A nanobody against a bacterial SCP orthologue domain

The starting design is a 118-residue nanobody (VHH) that sits mainly against loop residues of its target, a bacterial SCP orthologue domain-containing protein from Actinomycetes. All structures and effects described here come from computation, not from experiment.

Target sequence, possibly one domain of the protein: MKHLHGPELSAEARRGVEKVAPWVRSPDDQPRPPRADVAAAVRLSLKVLEELAPGHSVEVRVPPFGAIQCIAGLEHRRGTPPNVVQCSPLTWLRLVVGEEDFFGSDADTSGTRASSIAEHLPLFRI

Starting design: EVQLVESGGRLVRTGGSLRLSCAASGSTSSLYKMGWFRQAPGKEREVVALIKLSDDRTWHADFVKGRFTISRDNAKNTVYLQMNSLKPEDTAVYYCAAFRKGKRFGYWGQGTQVTVSS

This is the structural model for those sequences.
């Protein structure tokens, strides 16, 4: 099994996100996609961010489907707050496609560096 | 349709205090969060503090926690940043921002310069 990276990863992530895009754009008006399709879109787009901004200073959690570490800089040290962003799959995917601004979203953030991911959003225009 | 005007930035000495104000006008009734961001020369803009307008819950970046406090005055649609124990590394342009929930774009003020001298 080949490991996706670079252009292939981006292409697969875009396809996964596009498959769920009607719901992401209009969640109140569109049926919720199959769980597997949402999971794939989340996991692939998380890997895109991880590759785009590699590092260990910020954790992005999108339960129940995945989590990554990203953003260069100091790792979390014992005795200091971790840098964490946590959000629902829908909120994550809306950030990914630019339907929400990071700072106006309900993403739960902690730590001084957690907001650094905002400079990499959106990942795709669809 | 929302206008934000910052004021209060100036030169202060290390250890000093300063209060920034941000007046919001226009279609302000549906704003979800407001906050303060800063950008030092050659650096990325970073969030300093946020306030959720429905319940006044606040969040402060760790690098300012204990020194800066965001607050607001509902009657005047005004948000404040009280800045104490200022350090040279706090030197930046400070921007007020406002956000509607779940929307693509925030509203931004023009910025106010804060300079902290040694």
């Amino acid at each position: 099994m080949k490991h996706l990276h670079g252009p292939e990863l981006s292409a697969e992530a875009r396809r996964g996100v596009e498959k769920v895009a009607p719901w992401v754009r209009s969640p109140d008006d569109q049926p919720r996609p199959p769980r597997a399709d949402v999971a794939a879109a989340v996991r692939l787009s998380l890997k895109v961010l991880e590759e785009l901004a590699p590092g260990h200073s910020v954790e992005v959690r999108v339960p129940p489907f995945g989590a990554i570490q990203c953003i260069a800089g100091l790792e979390h040290r014992r005795g200091t707050p971790p840098n964490v962003v946590q959000c629902s799959p829908l909120t994550w995917l809306r950030l990914v496609v630019g339907e929400e601004d990071f700072f106006g979203s309900d993403a739960d953030t902690s730590g001084t560096r957690a907001s650094s991911i905002a400079e990499h959003l959106p990942l795709f225009r669809i | 349709e929302v206008q934000l005007v910052e004021s209060g930035g100036r030169l202060v000495r290390t250890g000093g205090s300063l209060r920034l104000s941000c007046a919001a006008s226009g279609s302000t009734s549906s704003l979800y969060k407001m906050g303060w961001f800063r950008q030092a020369p050659g650096k990325e803009r970073e969030v300093v503090a946020l306030i959720k307008l429905s319940d006044d819950r606040t969040w402060h970046a760790d690098f300012v926690k204990g020194r800066f406090t965001i607050s607001r005055d509902n009657a005047k649609n005004t948000v404040y940043l009280q800045m104490n124990s200022l350090k040279p590394e706090d030197t930046a342009v400070y921007y007020c921002a406002a956000f509607r929930k779940g929307k693509r774009f925030g509203y931004w003020g023009q910025g106010t310069q804060v300079t902290v001298s040694s």

Numbering runs sequentially along each chain and follows no antibody scheme. The binder's CDR3 lies along a target loop, with backbone hydrogen bonds from binder Gly102 to target Gly104 and from binder Lys103 to target Asp101. Binder Phe99 rests against target Asp101, Phe103 and Gly104, while binder Arg104 hydrogen-bonds to the backbone of target Gly98.

In CDR1, Tyr32 leans on target Gly104, and Lys33 bonds to the backbone of target Ser105. From the framework, Phe37 and Val47 meet target Phe103, Asp62 and Phe63 meet target Thr112, and Glu44 lies near the like charge of target Glu119.

Each round makes one or more replacements in the binder and is compared with the reference, meaning the best design so far. The starting design is the first reference.

Round 1. Does glycine in place of Arg104 deserve priority when choosing binders to make? Result: No, predicted binding falls. Arginine reaches from CDR3 to the backbone of target Gly98, beside the target's acidic Glu99, Glu100 and Asp101. The glycine variant has no reliable modelled pose, perhaps because it gives up both reach and positive charge.

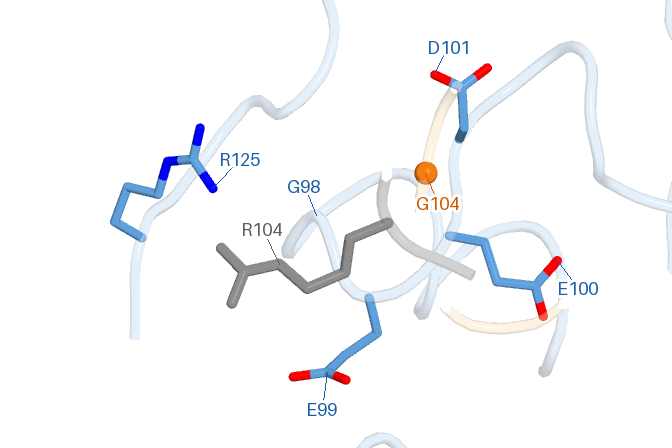
Glycine in place of Arg104, laid onto the earlier design's pose near target Gly98 to Asp101, with the old side chain gray, the new residue orange and target residues blue. Each close-up shows one of several predicted models, with close polar atoms joined by dashes; the discussion ignores those that don't recur across predictions.

Round 2. Is binding lost with histidine in place of Arg104? Result: Yes, it is predicted to decline. The binder can no longer be placed with confidence, so no substitute for the bond to target Gly98 can be identified. Histidine can form hydrogen bonds, but it is shorter and mostly neutral, which may suit this acidic stretch poorly.

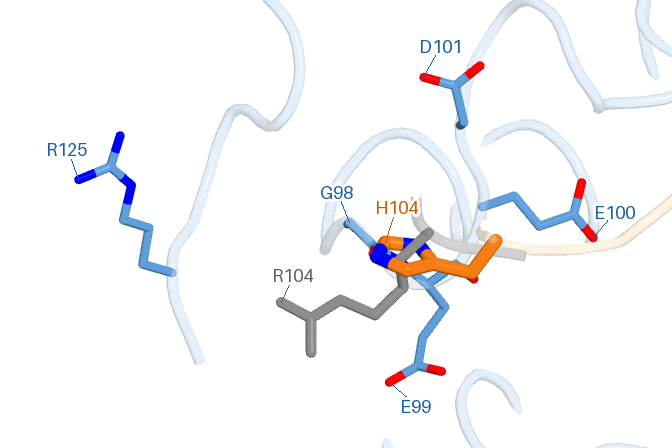
Histidine in place of Arg104, with target Gly98 to Asp101 and Arg125.

Round 3. Does methionine in place of Arg104 disrupt association with the target? Result: Yes, modelled association suffers. Methionine is long and flexible, but it is uncharged and cannot donate arginine's hydrogen bond to target Gly98. The pose becomes uncertain, suggesting that length alone is not enough here.

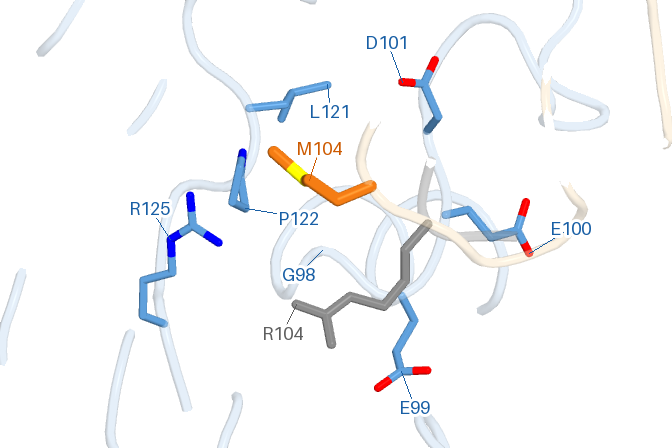
Methionine in place of Arg104, with target Gly98 to Asp101, Leu121, Pro122 and Arg125.

Round 4. Will a variant with histidine in place of Tyr32 and lysine in place of Arg104 bind worse? Result: No, it is expected to bind about equally, and the reference stays. Binder His32 keeps tyrosine's contact with target Gly104 and adds a hydrogen bond to the backbone of target Ser105. Binder Lys104 rests against target Gly98 without arginine's hydrogen bond, and a salt bridge appears between binder Lys101 and target Asp106. The new polar contacts bring no net gain, and this round alone cannot separate the two replacements.

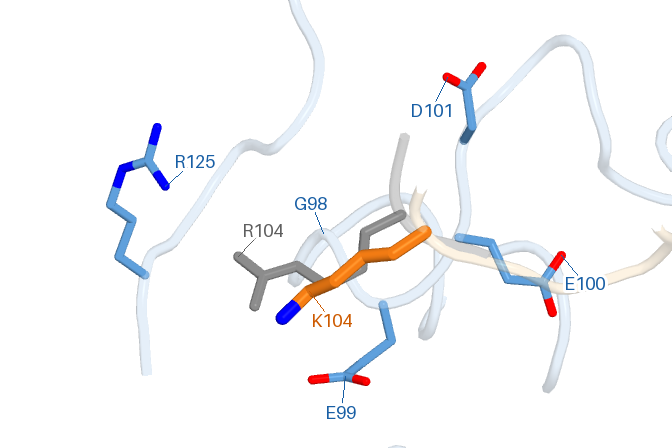
Lysine in place of Arg104, with target Gly98 to Asp101 and Arg125.

Round 5. Relative to the reference, would glutamine in place of Tyr32 raise or lower binding? Result: Lower it, by prediction. Tyrosine covers target Gly104, whereas the glutamine variant finds no dependable pose. Glycine leaves its backbone exposed, and a flat ring probably lies against that surface better than a flexible amide does.

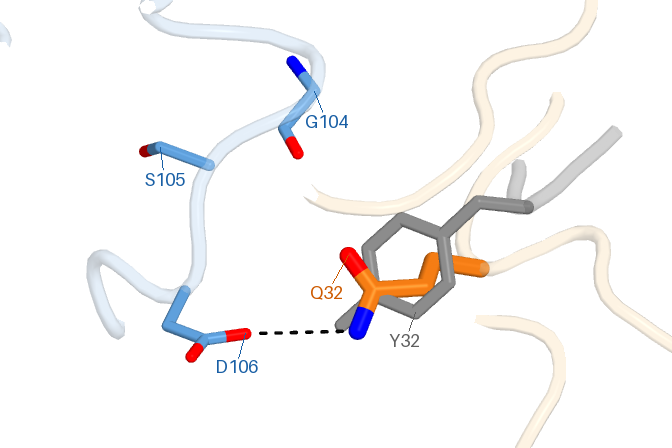
Glutamine in place of Tyr32, with target Gly104, Ser105 and Asp106.

Round 6. Is asparagine in place of Lys101 a help, a hindrance or neither? Result: A predicted hindrance. This CDR3 lysine only grazes target Gly104, yet with asparagine the binder's placement is unresolved. So light a contact does not explain the loss, which could reflect either the missing charge or the shorter hydrocarbon chain.

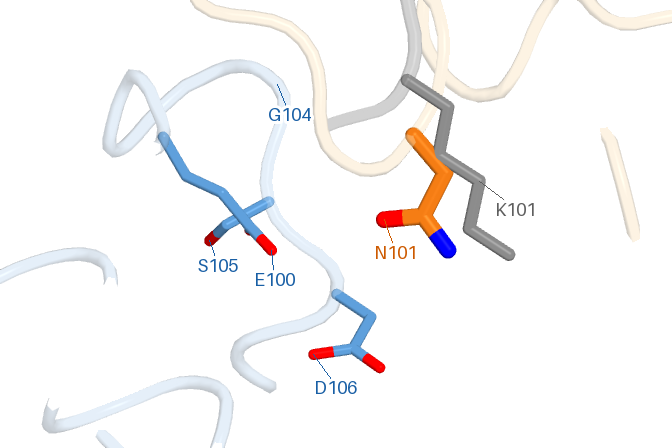
Asparagine in place of Lys101, with target Glu100 and Gly104 to Asp106.

Round 7. Should histidine in place of Phe105 move a binder up the queue for making? Result: There is no particular reason, as computed binding is about unchanged, and the reference stays. Binder Phe105, in CDR3, merely brushes target Asp101, and histidine makes no lasting target contact. The hydrogen bond from binder Lys33 to target Ser105 also disappears, apparently at little overall cost.

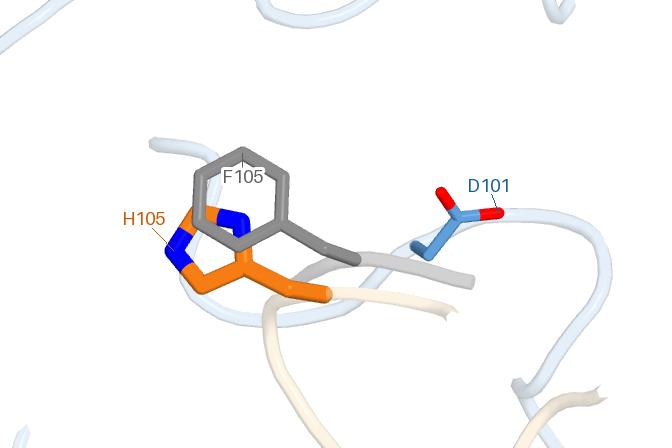
Histidine in place of Phe105, with target Asp101.

Round 8. Is binding lost with lysine in place of Phe105? Result: Yes, modelled binding declines. A positive charge near target Asp101 might look attractive, but phenylalanine's faint contact gives way to an uncertain pose. Since histidine is tolerated, a ring here may help support the shape of CDR3, although the contacts do not establish this.

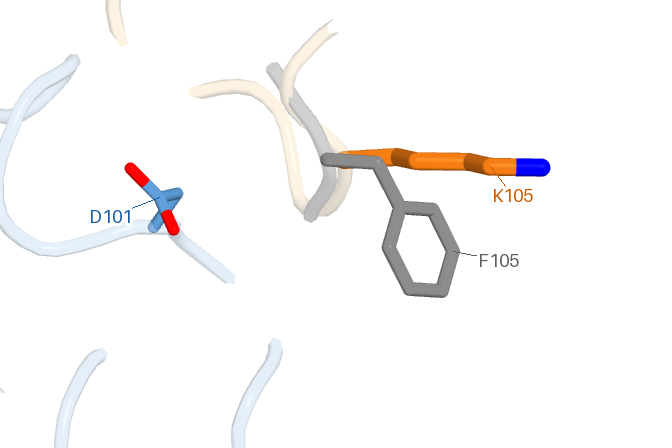
Lysine in place of Phe105, with target Asp101.

Round 9. Does lysine in place of Arg104, on its own, disrupt association? Result: No, association is predicted to improve, and this variant becomes the reference. Arginine's hydrogen bond to target Gly98 is exchanged for packing against target Glu99. Lysine keeps the positive charge on a slimmer tip, which may fit the acidic loop more easily. The comparison also suggests that histidine at binder position 32 cancels this benefit in round 4, despite its extra hydrogen bond.

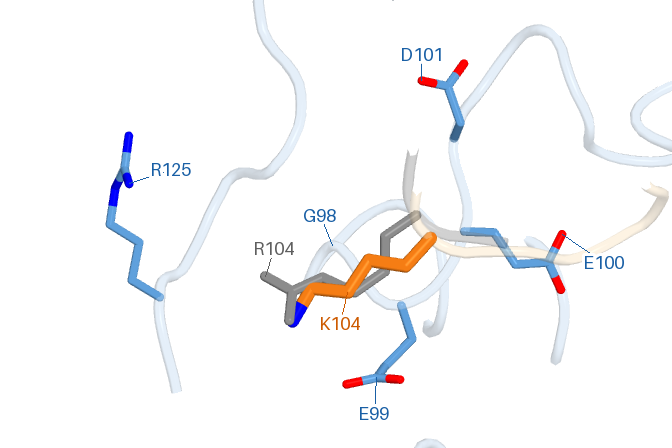
Lysine in place of Arg104, with target Gly98 to Asp101 and Arg125.

Round 10. Is the variant with aspartate in place of Lys104 going to bind worse? Result: Yes, far worse in the prediction. Lysine lies against target Glu99, while the aspartate variant yields no trustworthy pose. A short, negative side chain is probably repelled by the target's run of carboxylates.

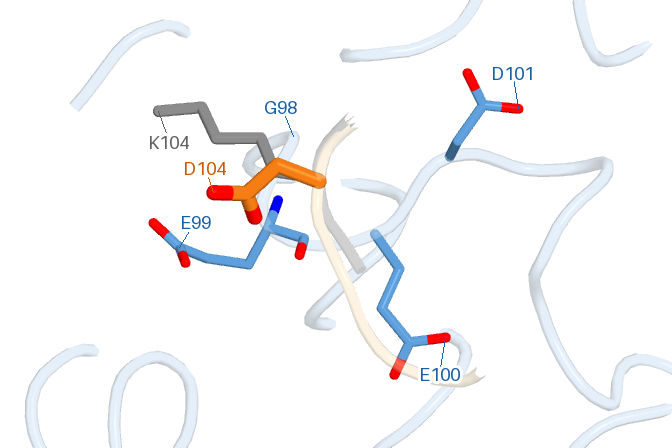
Aspartate in place of Lys104, laid onto the earlier design's pose, with target Gly98 to Asp101.

Round 11. Would tryptophan in place of Lys33 be expected to raise or lower binding? Result: Lower it, by a large predicted margin. In the current reference, this CDR1 lysine makes only light contact with target Phe103 and Ser105. With tryptophan no convincing arrangement emerges, possibly because its bulky rings crowd the space the target loop occupies.

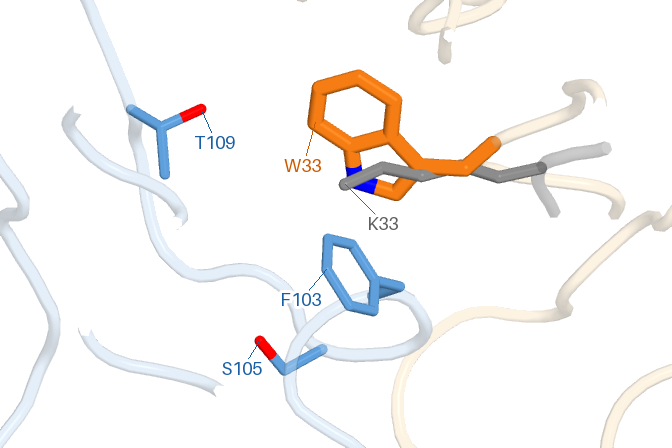
Tryptophan in place of Lys33, with target Phe103, Ser105 and Thr109.

Round 12. What is the verdict on threonine in place of Lys101 together with arginine in place of Lys104: help, hindrance or neither? Result: A large hindrance to computed binding. In the reference these lysines lie against target Asp106 and Glu99 respectively, and the variant cannot be positioned reliably. Arginine undoes the replacement of round 9, and the short threonine may reach target Asp106 poorly, but their shares of the loss are unclear.

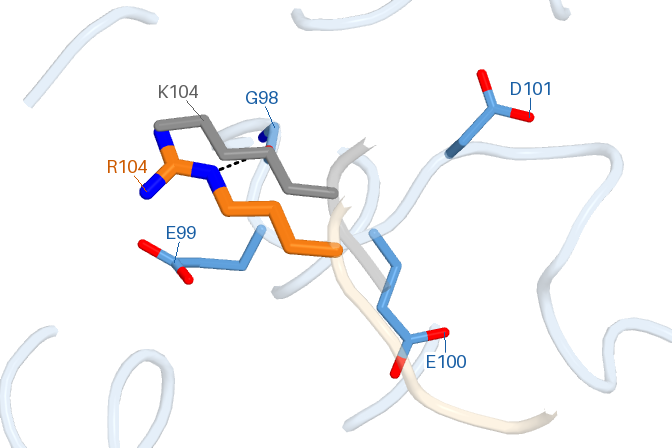
Arginine in place of Lys104, with target Gly98 to Asp101.

Round 13. Is threonine in place of Arg100 worth prioritizing? Result: No, expected binding falls. Both residues only skim target Gly104 from this CDR3 position, so the contacts do not account for the difference. An effect on loop shape, or on long-range attraction to the acidic site, is possible.

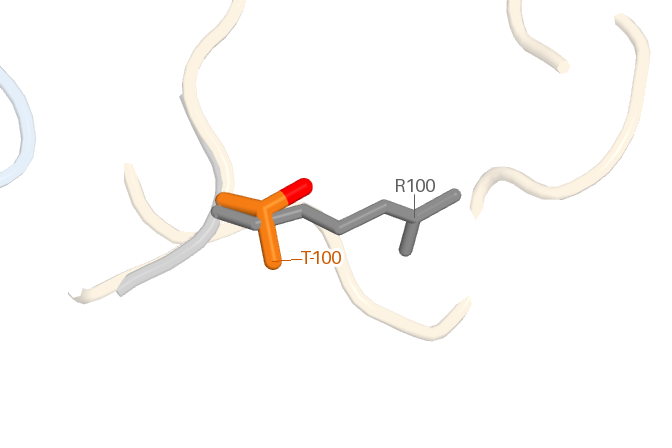
Threonine in place of Arg100, with no target residue close enough to be drawn.

Round 14. Is binding lost with serine in place of Tyr32? Result: Yes, predicted binding declines sharply. Serine retains a hydroxyl but lacks the ring that covers target Gly104, and the pose is no longer well defined. Together with the glutamine result, this points to tyrosine's broad aromatic surface as the useful feature.

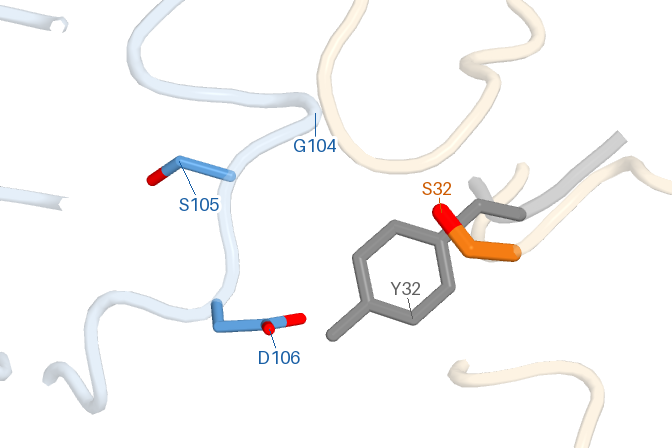
Serine in place of Tyr32, with target Gly104, Ser105 and Asp106.

Round 15. Do glutamine in place of Tyr32 and asparagine in place of Lys104 disrupt association? Result: Yes, modelled association is severely disrupted. The old side chains contact target Gly104 and Glu99 respectively, and without them the binder has no clear placement. Glutamine is already unfavorable alone in round 5. Losing the positive charge probably adds to the damage, though this asparagine is not tested separately.

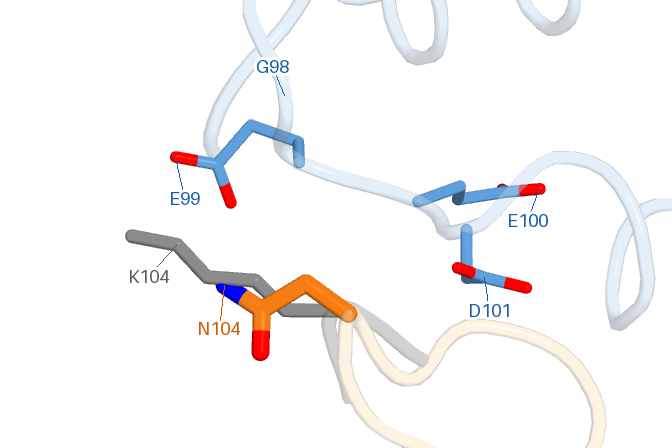
Asparagine in place of Lys104, with target Gly98 to Asp101.

Round 16. Will a variant with threonine in place of Trp59 and tyrosine in place of Phe99 bind worse? Result: No, it is predicted to bind better, and both replacements join Lys104 in the new reference. In CDR2, Trp59 lies against target Thr112, whereas the smaller threonine only brushes target Thr109. In CDR3, Tyr99 keeps phenylalanine's contacts with target Asp101, Phe103 and Gly104. Reduced bulk or a more polar ring might help, but the contacts show no clear cause, and neither replacement can take the credit alone.

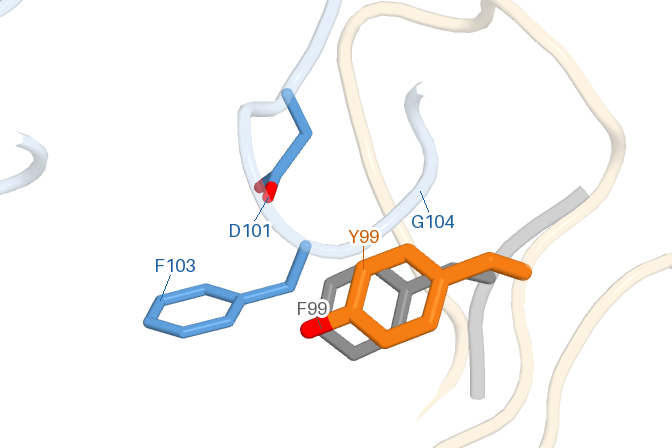
Tyrosine in place of Phe99, with target Asp101, Phe103 and Gly104.

Round 17. Relative to the reference, would leucine in place of Lys101 raise or lower binding? Result: Raise it, according to the prediction, and leucine is carried forward. Lysine rests on target Asp106, while leucine lies against both Ser105 and Asp106 of the target. Positive charge therefore seems dispensable here, even beside an aspartate. A need for nonpolar surface would explain this gain and also fit the poorer variants carrying asparagine or threonine.

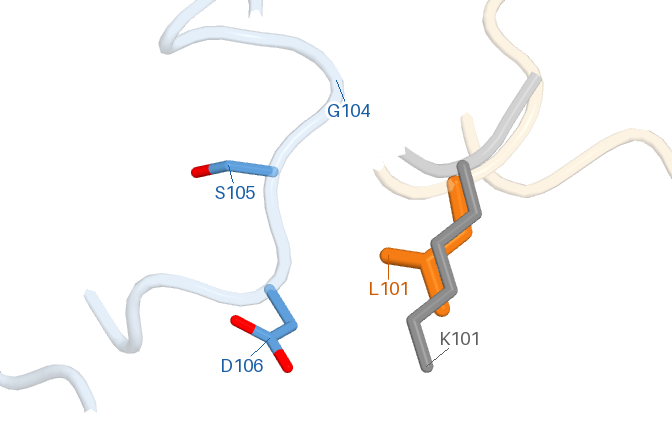
Leucine in place of Lys101, with target Gly104, Ser105 and Asp106.

The best design overall is that of round 17, with threonine in place of Trp59, tyrosine in place of Phe99, leucine in place of Lys101 and lysine in place of Arg104. Its predicted binding is far better than that of the start, and its interface is modelled with confidence.

Final design: EVQLVESGGRLVRTGGSLRLSCAASGSTSSLYKMGWFRQAPGKEREVVALIKLSDDRTTHADFVKGRFTISRDNAKNTVYLQMNSLKPEDTAVYYCAAYRLGKKFGYWGQGTQVTVSS

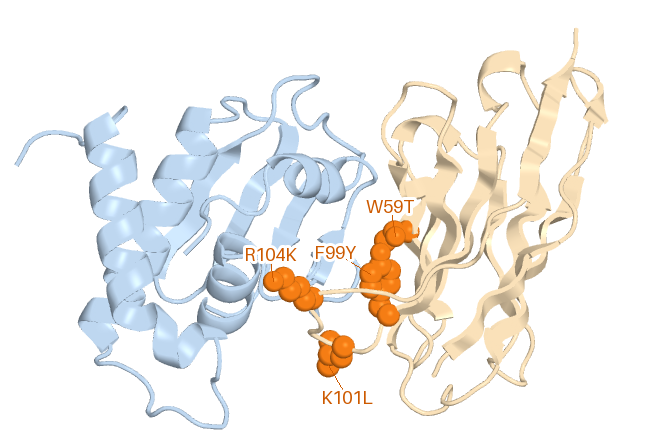
The whole final complex, with the target pale blue, the binder pale orange and the side chains that differ from the start as orange spheres.

The predictions favor a binder that follows the target loop from Gly98 to Asp106. In the final design, binder Gly102 and Lys103 pair backbone to backbone with target Gly104 and Asp101, and binder Gly102 also bonds to target Arg94. The binder's Phe37, Val47, Leu50 and Tyr99 gather nonpolar surface around target Phe103. Binder Lys33 hydrogen-bonds to the backbone of target Phe103 and Ser105, and binder Asp62 bonds to target Thr112.

Among the binder side chains compared, the predictions favor tyrosine at 32, the nonpolar leucine at 101 and a positive charge at 104, with lysine ahead of arginine. They favor threonine at 59 and tyrosine at 99 as a pair, along with keeping Lys33, Arg100 and a ring at 105. They argue against serine or glutamine at 32, tryptophan at 33, threonine at 100, short polar residues at 101, neutral or acidic residues at 104, and lysine at 105. Although the site is acidic, positive charge appears useful only at particular positions, and elsewhere the predictions lean toward side chains that cover the target's loop.